# Fitting a nanobody to a helical site on an integrase

An arginine stands out from a helix of our target, an integrase from Burkholderiales (possibly just one domain of it). It places a positive charge right beside a greasy stretch of leucines.

Here is the target: MPPHQPARTYNSAFNTGFREWLRKVTSTTDDATKLACEQLRLEQVKKLIGDLLGAHVSDMSARDLRVYLRIVLASQIDSIREVRFECFDLMCRKISEPVAVRQLQTLDTLIA

And here is our starting nanobody: EVQLVESGGGLVQPGGSLRLSCAASGSISSHGLMAWYRQAPGKGRELVAGILLPGRTFYADSVKGRFTISRDNAKNTLYLQMNSLRPEDTAVYYCAFISRENVLNDDRPYWGQGTLVTVSS

Computed backbone of the complex, before any changes:
């Protein structure tokens, strides 16, 4: 049984403090905070893809280069979601399928 | 609208050096790729080197260690320092720019007119 407190055995101190914290965060969350969170995820995706594929840019076709650029120049997470499959295929071809499968899991977490 | 004008090409002996320049005019966006491509006779254009805006630089394997791409933001000018030139570097060299907006809209890159580099004894 995971010792993960929120499900059924939340002690009253945790639930009281967590509920108060959540209420404050929820009541003060604004557009600037939401934008900052998206930008942090974007930076992480760009770093991931840049580190994996950057060395291969010089031997990409025009089509493959556009996929790469859509990711590393993206201003929104939605833009990356639109090319998820193409990104995976590119990782398979330029690096390897085992690496691509592993890294797709990380990518999916960031763009969720 | 962006205009790109290359200069610095010419005839050089093997082992020699040339410096290519690309002056960009008009609105260069804060995000995009500035790059040098080349096209040898009978071949397609290939990426030689590029700079992301903002970001990292890239080089074709055949030129790594011999060519250096750089940019002067104040002059809006892209450079390619070409050292240890070989006959296989003979090509027309093109400056290119593609903005983030061009990528999203599937627009063509902006291209310069090209500058000829001939490496021959």
């Amino acid at each position: 049984m995971p010792p993960h407190q929120p499900a059924r055995t939340y002690n009253s101190a945790f639930n009281t403090g967590f509920r108060e914290w959540l209420r404050k965060v929820t009541s003060t969350t604004d557009d600037a905070t939401k934008l900052a969170c998206e930008q942090l995820r974007l930076e992480q995706v760009k770093k991931l893809i840049g580190d994996l594929l950057g060395a291969h840019v010089s031997d990409m076709s025009a089509r493959d280069l556009r996929v790469y650029l859509r990711i590393v120049l993206a201003s929104q997470i939605d833009s990356i979601r639109e090319v998820r499959f193409e990104c995976f295929d590119l990782m398979c071809r330029k690096i390897s399928e085992p690496v691509a499968v592993r890294q797709l899991q990380t990518l999916d977490t960031l763009i969720a | 609208e962006v205009q790109l004008v290359e200069s610095g090409g010419g005839l050089v002996q093997p082992g020699g050096s040339l410096r290519l320049s690309c002056a960009a005019s008009g609105s260069i966006s804060s995000h995009g790729l500035m790059a040098w491509y080349r096209q040898a006779p009978g071949k397609g254009r290939e990426l030689v080197a590029g700079i992301l805006l903002p970001g990292r630089t890239f080089y074709a394997d055949s030129v790594k260690g011999r060519f250096t791409i750089s940019r002067d933001n104040a002059k809006n000018t892209l450079y390619l320092q070409m050292n240890s030139l070989r006959p296989e570097d003979t090509a027309v060299y093109y400056c290119a720019f593609i903005s983030r907006e061009n990528v999203l809209n599937d627009d063509r890159p902006y291209w310069g007119q090209g500058t000829l580099v001939t490496v021959s004894s």

Every structure and outcome here is predicted by a model, and none is measured. Numbering runs sequentially along each chain, without an antibody scheme. Swapped residues always belong to the binder, and the partners they touch belong to the target.

## Round 1

We try tyrosine in place of Leu53, lysine in place of Arg56 and tryptophan in place of Phe58, all in CDR2. Leu53 grazes target Leu73. Arg56 rests on Gly50, hydrogen-bonds to its backbone and salt-bridges to Asp51. Phe58 lies against Gly54, Val57 and Tyr68.

With these swaps, the binder is predicted to grip worse. No reliable pose emerges, though lysine may reproduce arginine's bonds poorly.

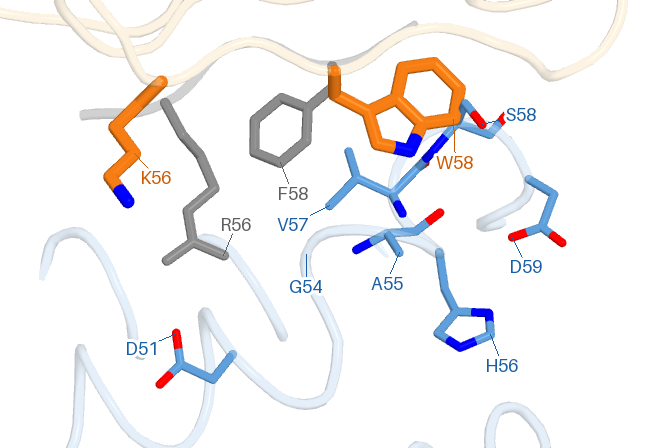
Tryptophan in place of Phe58 and lysine in place of Arg56 are overlaid on the earlier pose, with old side chains gray, new ones orange and target residues, including Asp51, Gly54 and Val57, blue. Each close-up shows one of several predicted models, with close polar atoms joined by dashes; the description keeps to bonds found in a majority of the models.

## Round 2

Next come serine in place of Gly32, which brushes target Leu73 from CDR1, and tyrosine in place of Phe58, the ring against Gly54, Val57 and Tyr68.

In the model, the pair renders the binder less sticky. Each adds a hydroxyl, but without a trustworthy pose we cannot blame either.

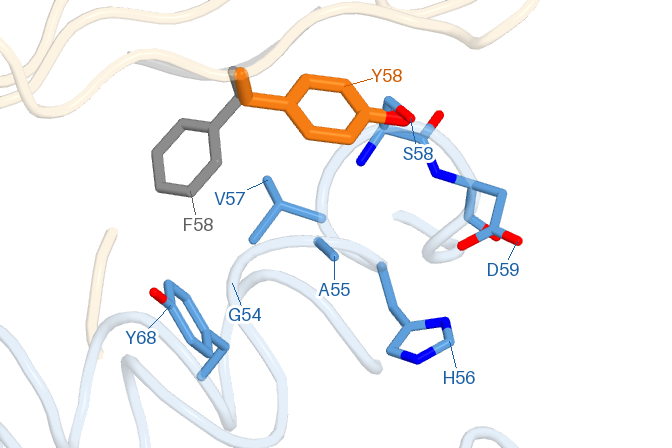
Tyrosine in place of Phe58 is overlaid on the earlier pose near target Gly54, Val57 and Tyr68.

## Round 3

Now take isoleucine in place of Gly32 and tyrosine in place of Leu53. Both old residues only skim target Leu73.

Swap these in and we expect a far weaker binder. Its placement is uncertain; perhaps there is little room for bulk here.

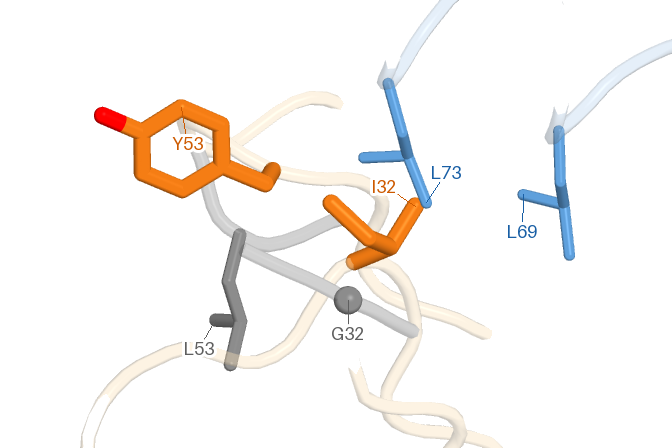
Isoleucine in place of Gly32 and tyrosine in place of Leu53 are overlaid on the earlier pose near target Leu69 and Leu73.

## Round 4

In CDR3, we put valine in place of Ile98, which grazes target Arg66 and Leu69, and glutamate in place of Asp107, whose backbone hydrogen-bonds to Arg66.

The model flags a possible large affinity loss. Both swaps are conservative, and no dependable contacts explain the drop.

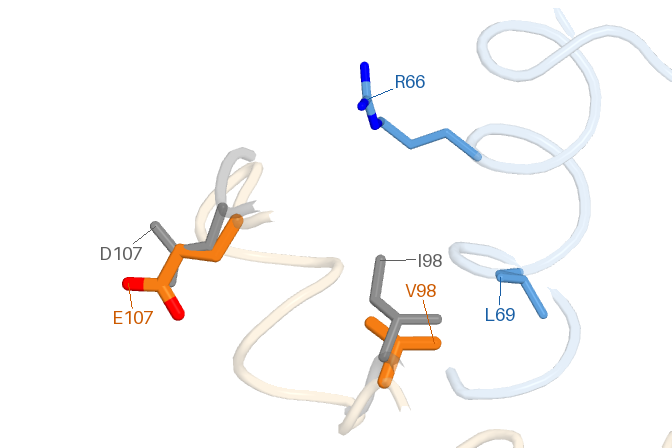
Valine in place of Ile98 and glutamate in place of Asp107 appear with target Arg66 and Leu69.

## Round 5

Back in CDR1, consider methionine in place of His31 and tryptophan in place of Gly32. Both originals lightly touch target Leu73.

Incorporating them is predicted to reduce affinity sharply, leaving the pose unresolved. The loop may need glycine's small size or flexibility.

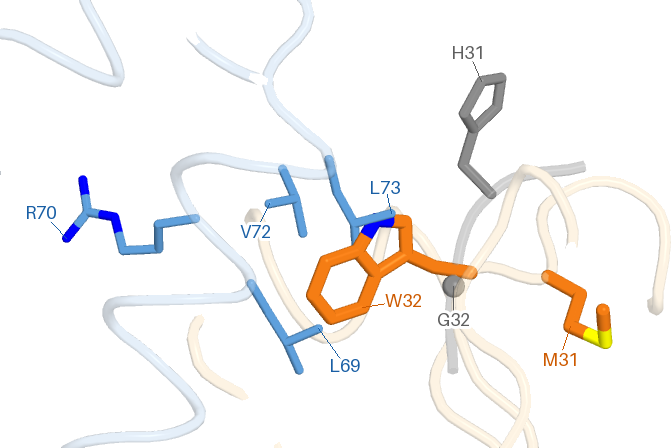
Methionine in place of His31 and tryptophan in place of Gly32 are overlaid on the earlier pose near target Leu69 and Leu73.

## Round 6

Here we have histidine in place of Arg56, which holds target Gly50 and Asp51, and tryptophan in place of Asp106, CDR3's salt-bridge partner for Arg66.

With these swaps, the modelled grip is worse. Removing two charged partners is a plausible cause, though no firm pose confirms it.

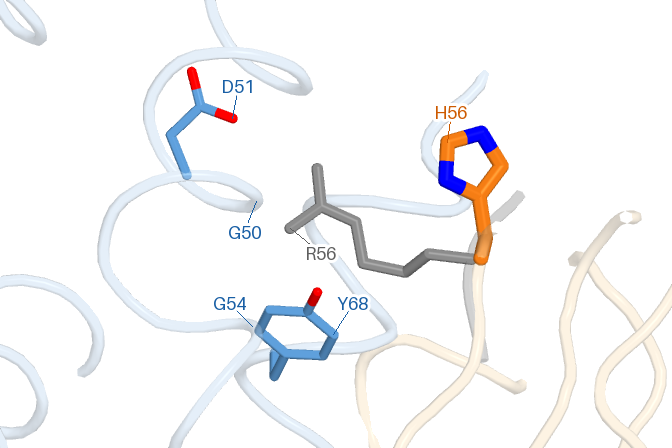
Histidine in place of Arg56 is overlaid on the earlier pose near target Gly50 and Asp51.

## Round 7

We try phenylalanine in place of His31, leucine in place of Ile98 and arginine in place of Leu104. His31 skims target Leu73, Ile98 skims Arg66 and Leu69, and Leu104 skims Arg70.

In the prediction, this trio renders the binder far less sticky, with no settled pose. The new arginine might repel target Arg70. Our starting design remains the running best.

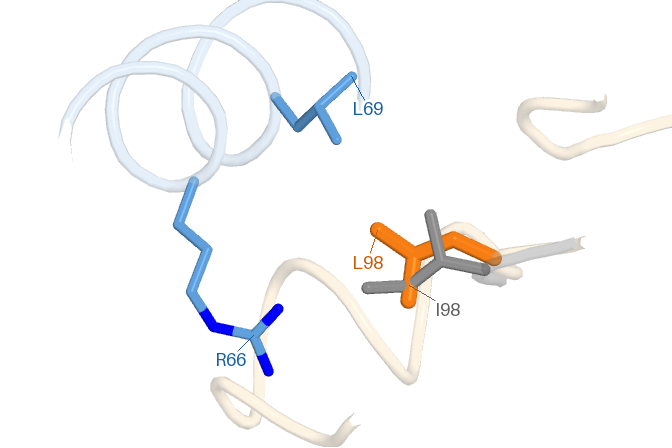
Leucine in place of Ile98 is overlaid on the earlier pose near target Arg66 and Leu69.

## Round 8

Now we put tryptophan in place of Leu33 in CDR1, with glycine in place of Asp107 and proline in place of Arg108 in CDR3. Leu33 rests on target Leu69, Asp107's backbone bonds to Arg66, and Arg108 has no lasting partner.

Swap these in and the model gives a far stronger binder, our new running best. Trp33 covers target Leu65 as well as Leu69. Gly107 keeps the backbone bond to Arg66, and binder Asn102 adds another, although binder Arg56 loses its Gly50 packing and Asp51 salt bridge. Broader hydrophobic cover or a reshaped CDR3 could account for the gain.

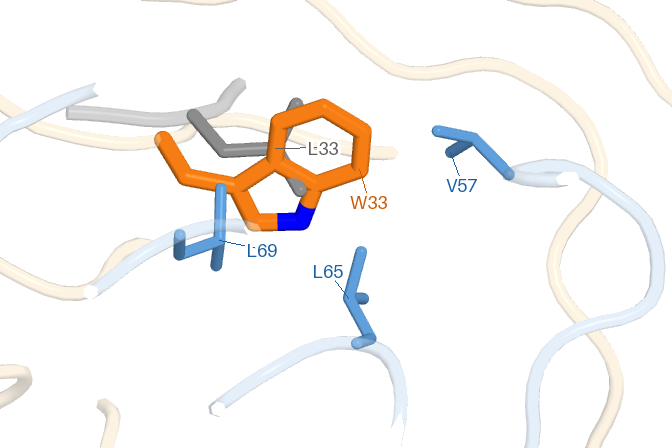
Tryptophan in place of Leu33 appears with target Val57, Leu65 and Leu69.

## Round 9

Next are tryptophan in place of Asp106, now salt-bridged to target Arg70, and tyrosine in place of Gly107, whose backbone holds Arg66.

The computed warning is a possible steep affinity loss. No clear pose survives, but two large rings remove a negative charge and may crowd the loop beside those arginines.

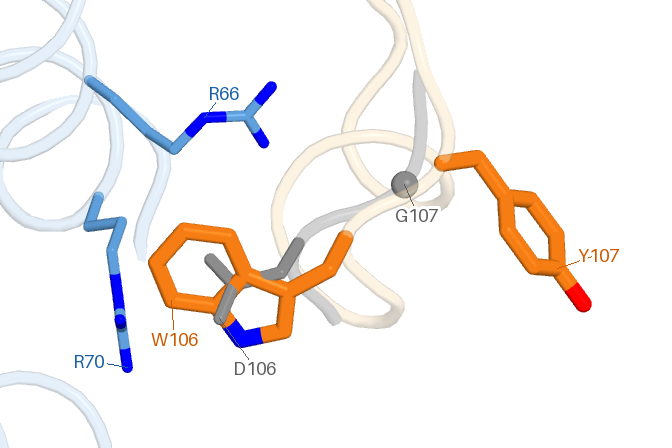
Tryptophan in place of Asp106 and tyrosine in place of Gly107 are overlaid on the earlier pose near target Arg66 and Arg70.

## Round 10

Still in CDR3, take glutamine in place of Asn102, backbone-bonded to target Arg66, and phenylalanine in place of Leu104, which brushes Arg70 and Ser79.

Incorporating them is expected to boost affinity, and this becomes the running best. Gln102 keeps the backbone bond, while Phe104 settles against target Arg70, Leu73, Ala74 and Ser79. Binder Leu52 slips off Leu73. The flat ring plausibly covers a surface leucine hardly reaches, though the swaps are not tested separately.

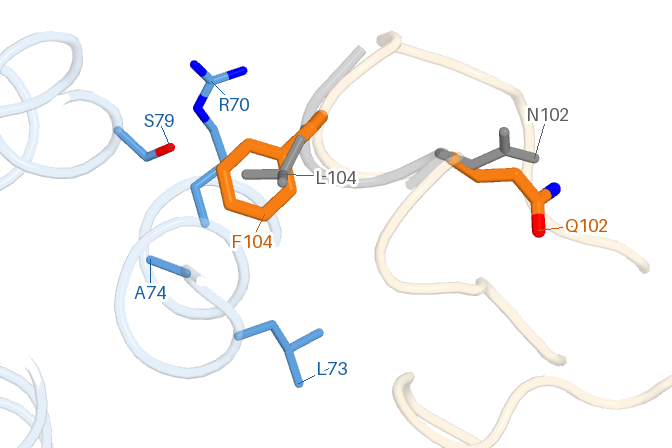
Phenylalanine in place of Leu104 and glutamine in place of Asn102 appear with target Arg70, Leu73, Ala74 and Ser79.

## Round 11

We try valine in place of Gly32, valine in place of Trp33 and methionine in place of Leu52. Gly32 grazes target Leu73, Trp33 covers Leu65 and Leu69, and Leu52 meets Val72 from CDR2.

With these swaps, the predicted grip is far worse. The pose is unreliable, but valine may be too short to cover the leucines as tryptophan does.

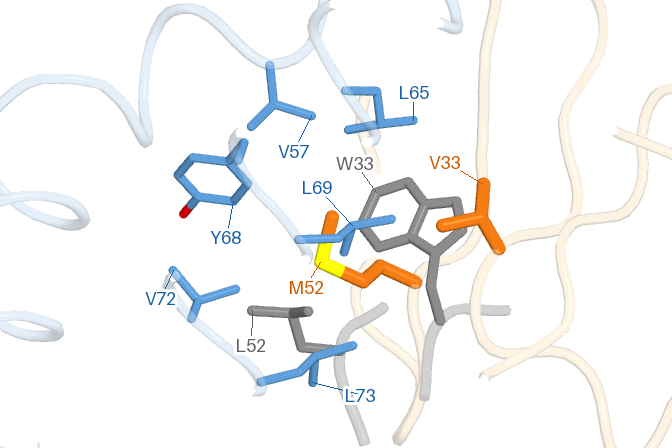
Methionine in place of Leu52 and valine in place of Trp33 appear with target Leu65, Leu69 and Val72.

## Round 12

Consider glutamine in place of Arg100, which leans on target Leu73 from CDR3, and tryptophan in place of Phe104, the ring against Arg70, Leu73, Ala74 and Ser79.

In the model, these render the binder much less sticky. Gln100 hydrogen-bonds to Leu73's backbone, binder Leu52 regains Leu73, and binder Asp106 pairs with Arg66. Yet Trp104 rests only on Ser79, suggesting that a poorer ring fit outweighs those additions.

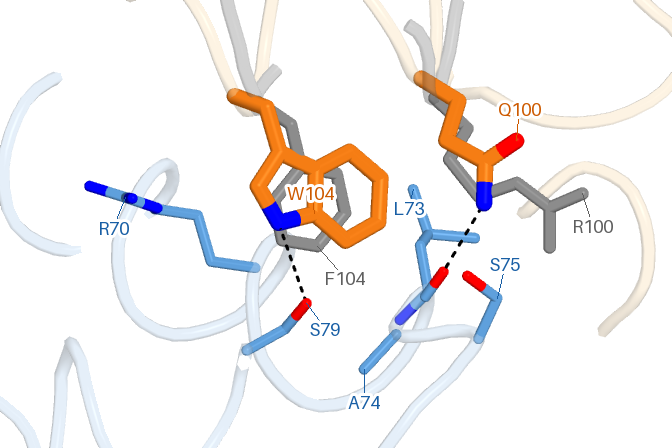
Tryptophan in place of Phe104 and glutamine in place of Arg100 appear with target Arg70, Leu73 and Ser79.

## Round 13

Now come phenylalanine in place of Trp33, which covers target Leu65 and Leu69, and tyrosine in place of Phe58, which meets Gly54, Val57 and Tyr68.

Swap them in and we get a stronger predicted binder, the new running best. Tyr58 keeps that packing and hydrogen-bonds to target Tyr68, while Phe33 retains only Leu69. Binder Arg56 recovers its Gly50 packing and Asp51 bridge, binder Leu52 regains Leu73, and framework Leu47 leaves target Val57.

The smaller ring may let CDR2 seat more closely. Tyr58 also features in round 2's loss, so its value may depend on its company.

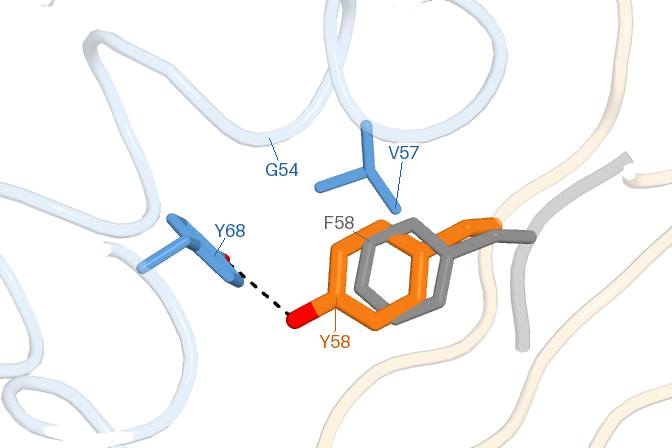
Tyrosine in place of Phe58 appears with target Gly54, Val57 and Tyr68.

## Round 14

We put tyrosine in place of both Arg56 and Val103. Arg56 bonds to the backbones of target Lys47 and Gly50 and pairs with Asp51, while Val103 nestles against Leu69 and Arg70.

The prediction flags a possible major affinity loss, with no dependable pose. Tyrosine cannot supply arginine's charge, and it may overfill valine's space.

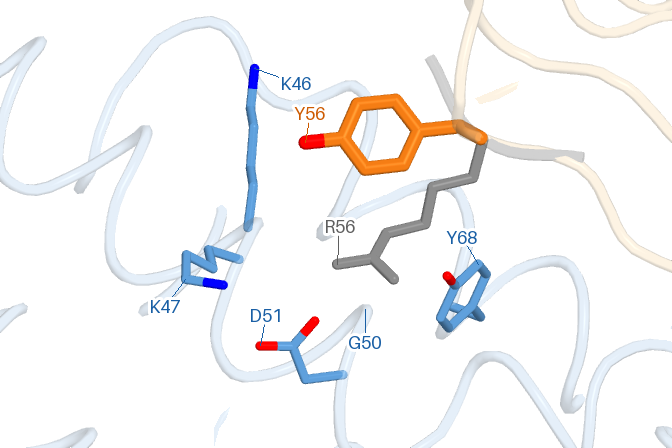
Tyrosine in place of Arg56 is overlaid on the earlier pose near target Lys47, Gly50 and Asp51.

## Round 15

Next are tryptophan in place of Phe33, histidine in place of Tyr59 and glutamate in place of Phe104. Phe33 sits on target Leu69, Tyr59 brushes Ser58 from CDR2, and Phe104 covers Arg70, Ala74 and Ser79.

Incorporating these reduces computed affinity. His59 still only brushes Ser58, and Glu104 merely skims its patch, suggesting that packing matters more there than a charge opposite Arg70. Trp33 regains target Leu65 and binder Leu47 regains Val57, but binder Arg56 again loses its Gly50 packing and salt bridge, as in round 8.

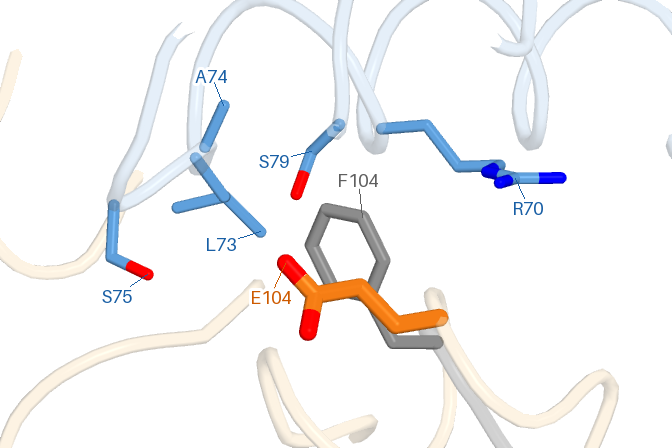
Glutamate in place of Phe104 appears with target Arg70, Ala74, Ser75 and Ser79.

## Round 16

We try threonine in place of Phe33, which rests on target Leu69, and isoleucine in place of Leu52, which meets Val72 and Leu73.

With this pair, the binder is expected to grip far worse. Its pose is uncertain; side chains that branch near the backbone may fit this greasy surface poorly.

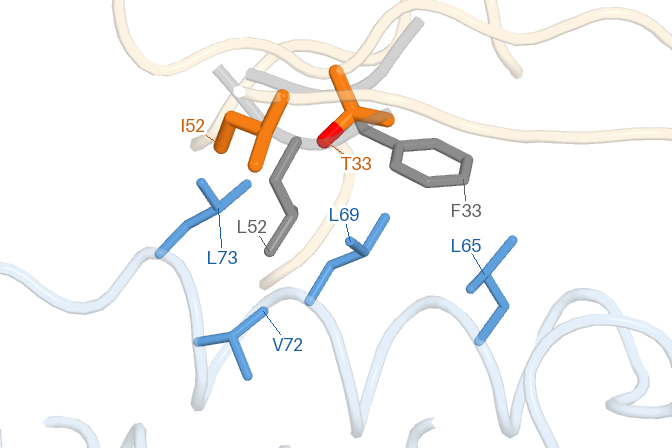
Threonine in place of Phe33 and isoleucine in place of Leu52 are overlaid on the earlier pose near target Leu69, Val72 and Leu73.

## What this target wants

The overall best comes from round 13, building on rounds 8 and 10, and is predicted to bind far better than the start. Its new residues are Phe33, Tyr58, Gln102, Phe104, Gly107 and Pro108.

Here is its sequence: EVQLVESGGGLVQPGGSLRLSCAASGSISSHGFMAWYRQAPGKGRELVAGILLPGRTYYADSVKGRFTISRDNAKNTLYLQMNSLRPEDTAVYYCAFISREQVFNDGPPYWGQGTLVTVSS

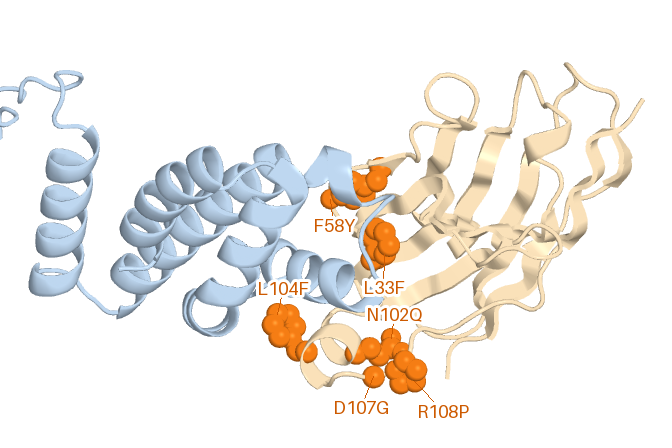
The final complex shows the target in pale blue and the binder in pale orange, with side chains that differ from the start as orange spheres.

The predictions favor well-fitted hydrophobic cover over target Leu69, Val72 and Leu73: a ring at binder position 33, supported by Leu52 and Val103. They favor phenylalanine at 104, against target Arg70, Ala74 and Ser79, and, alongside Phe33, tyrosine at 58 to bond with target Tyr68.

Polar anchors surround that core. Binder Arg56 pairs with target Asp51, binder Arg100 holds Leu73's backbone, and the binder's backbone at 102 and 107 engages target Arg66, our opening arginine.

The predictions disfavor designs that replace binder Gly32 or Arg56, shrink position 33 to valine or threonine, put tryptophan or a charge at 104, or load 103, 106 and 107 with rings. Because every round combines swaps, each of these preferences remains an inference.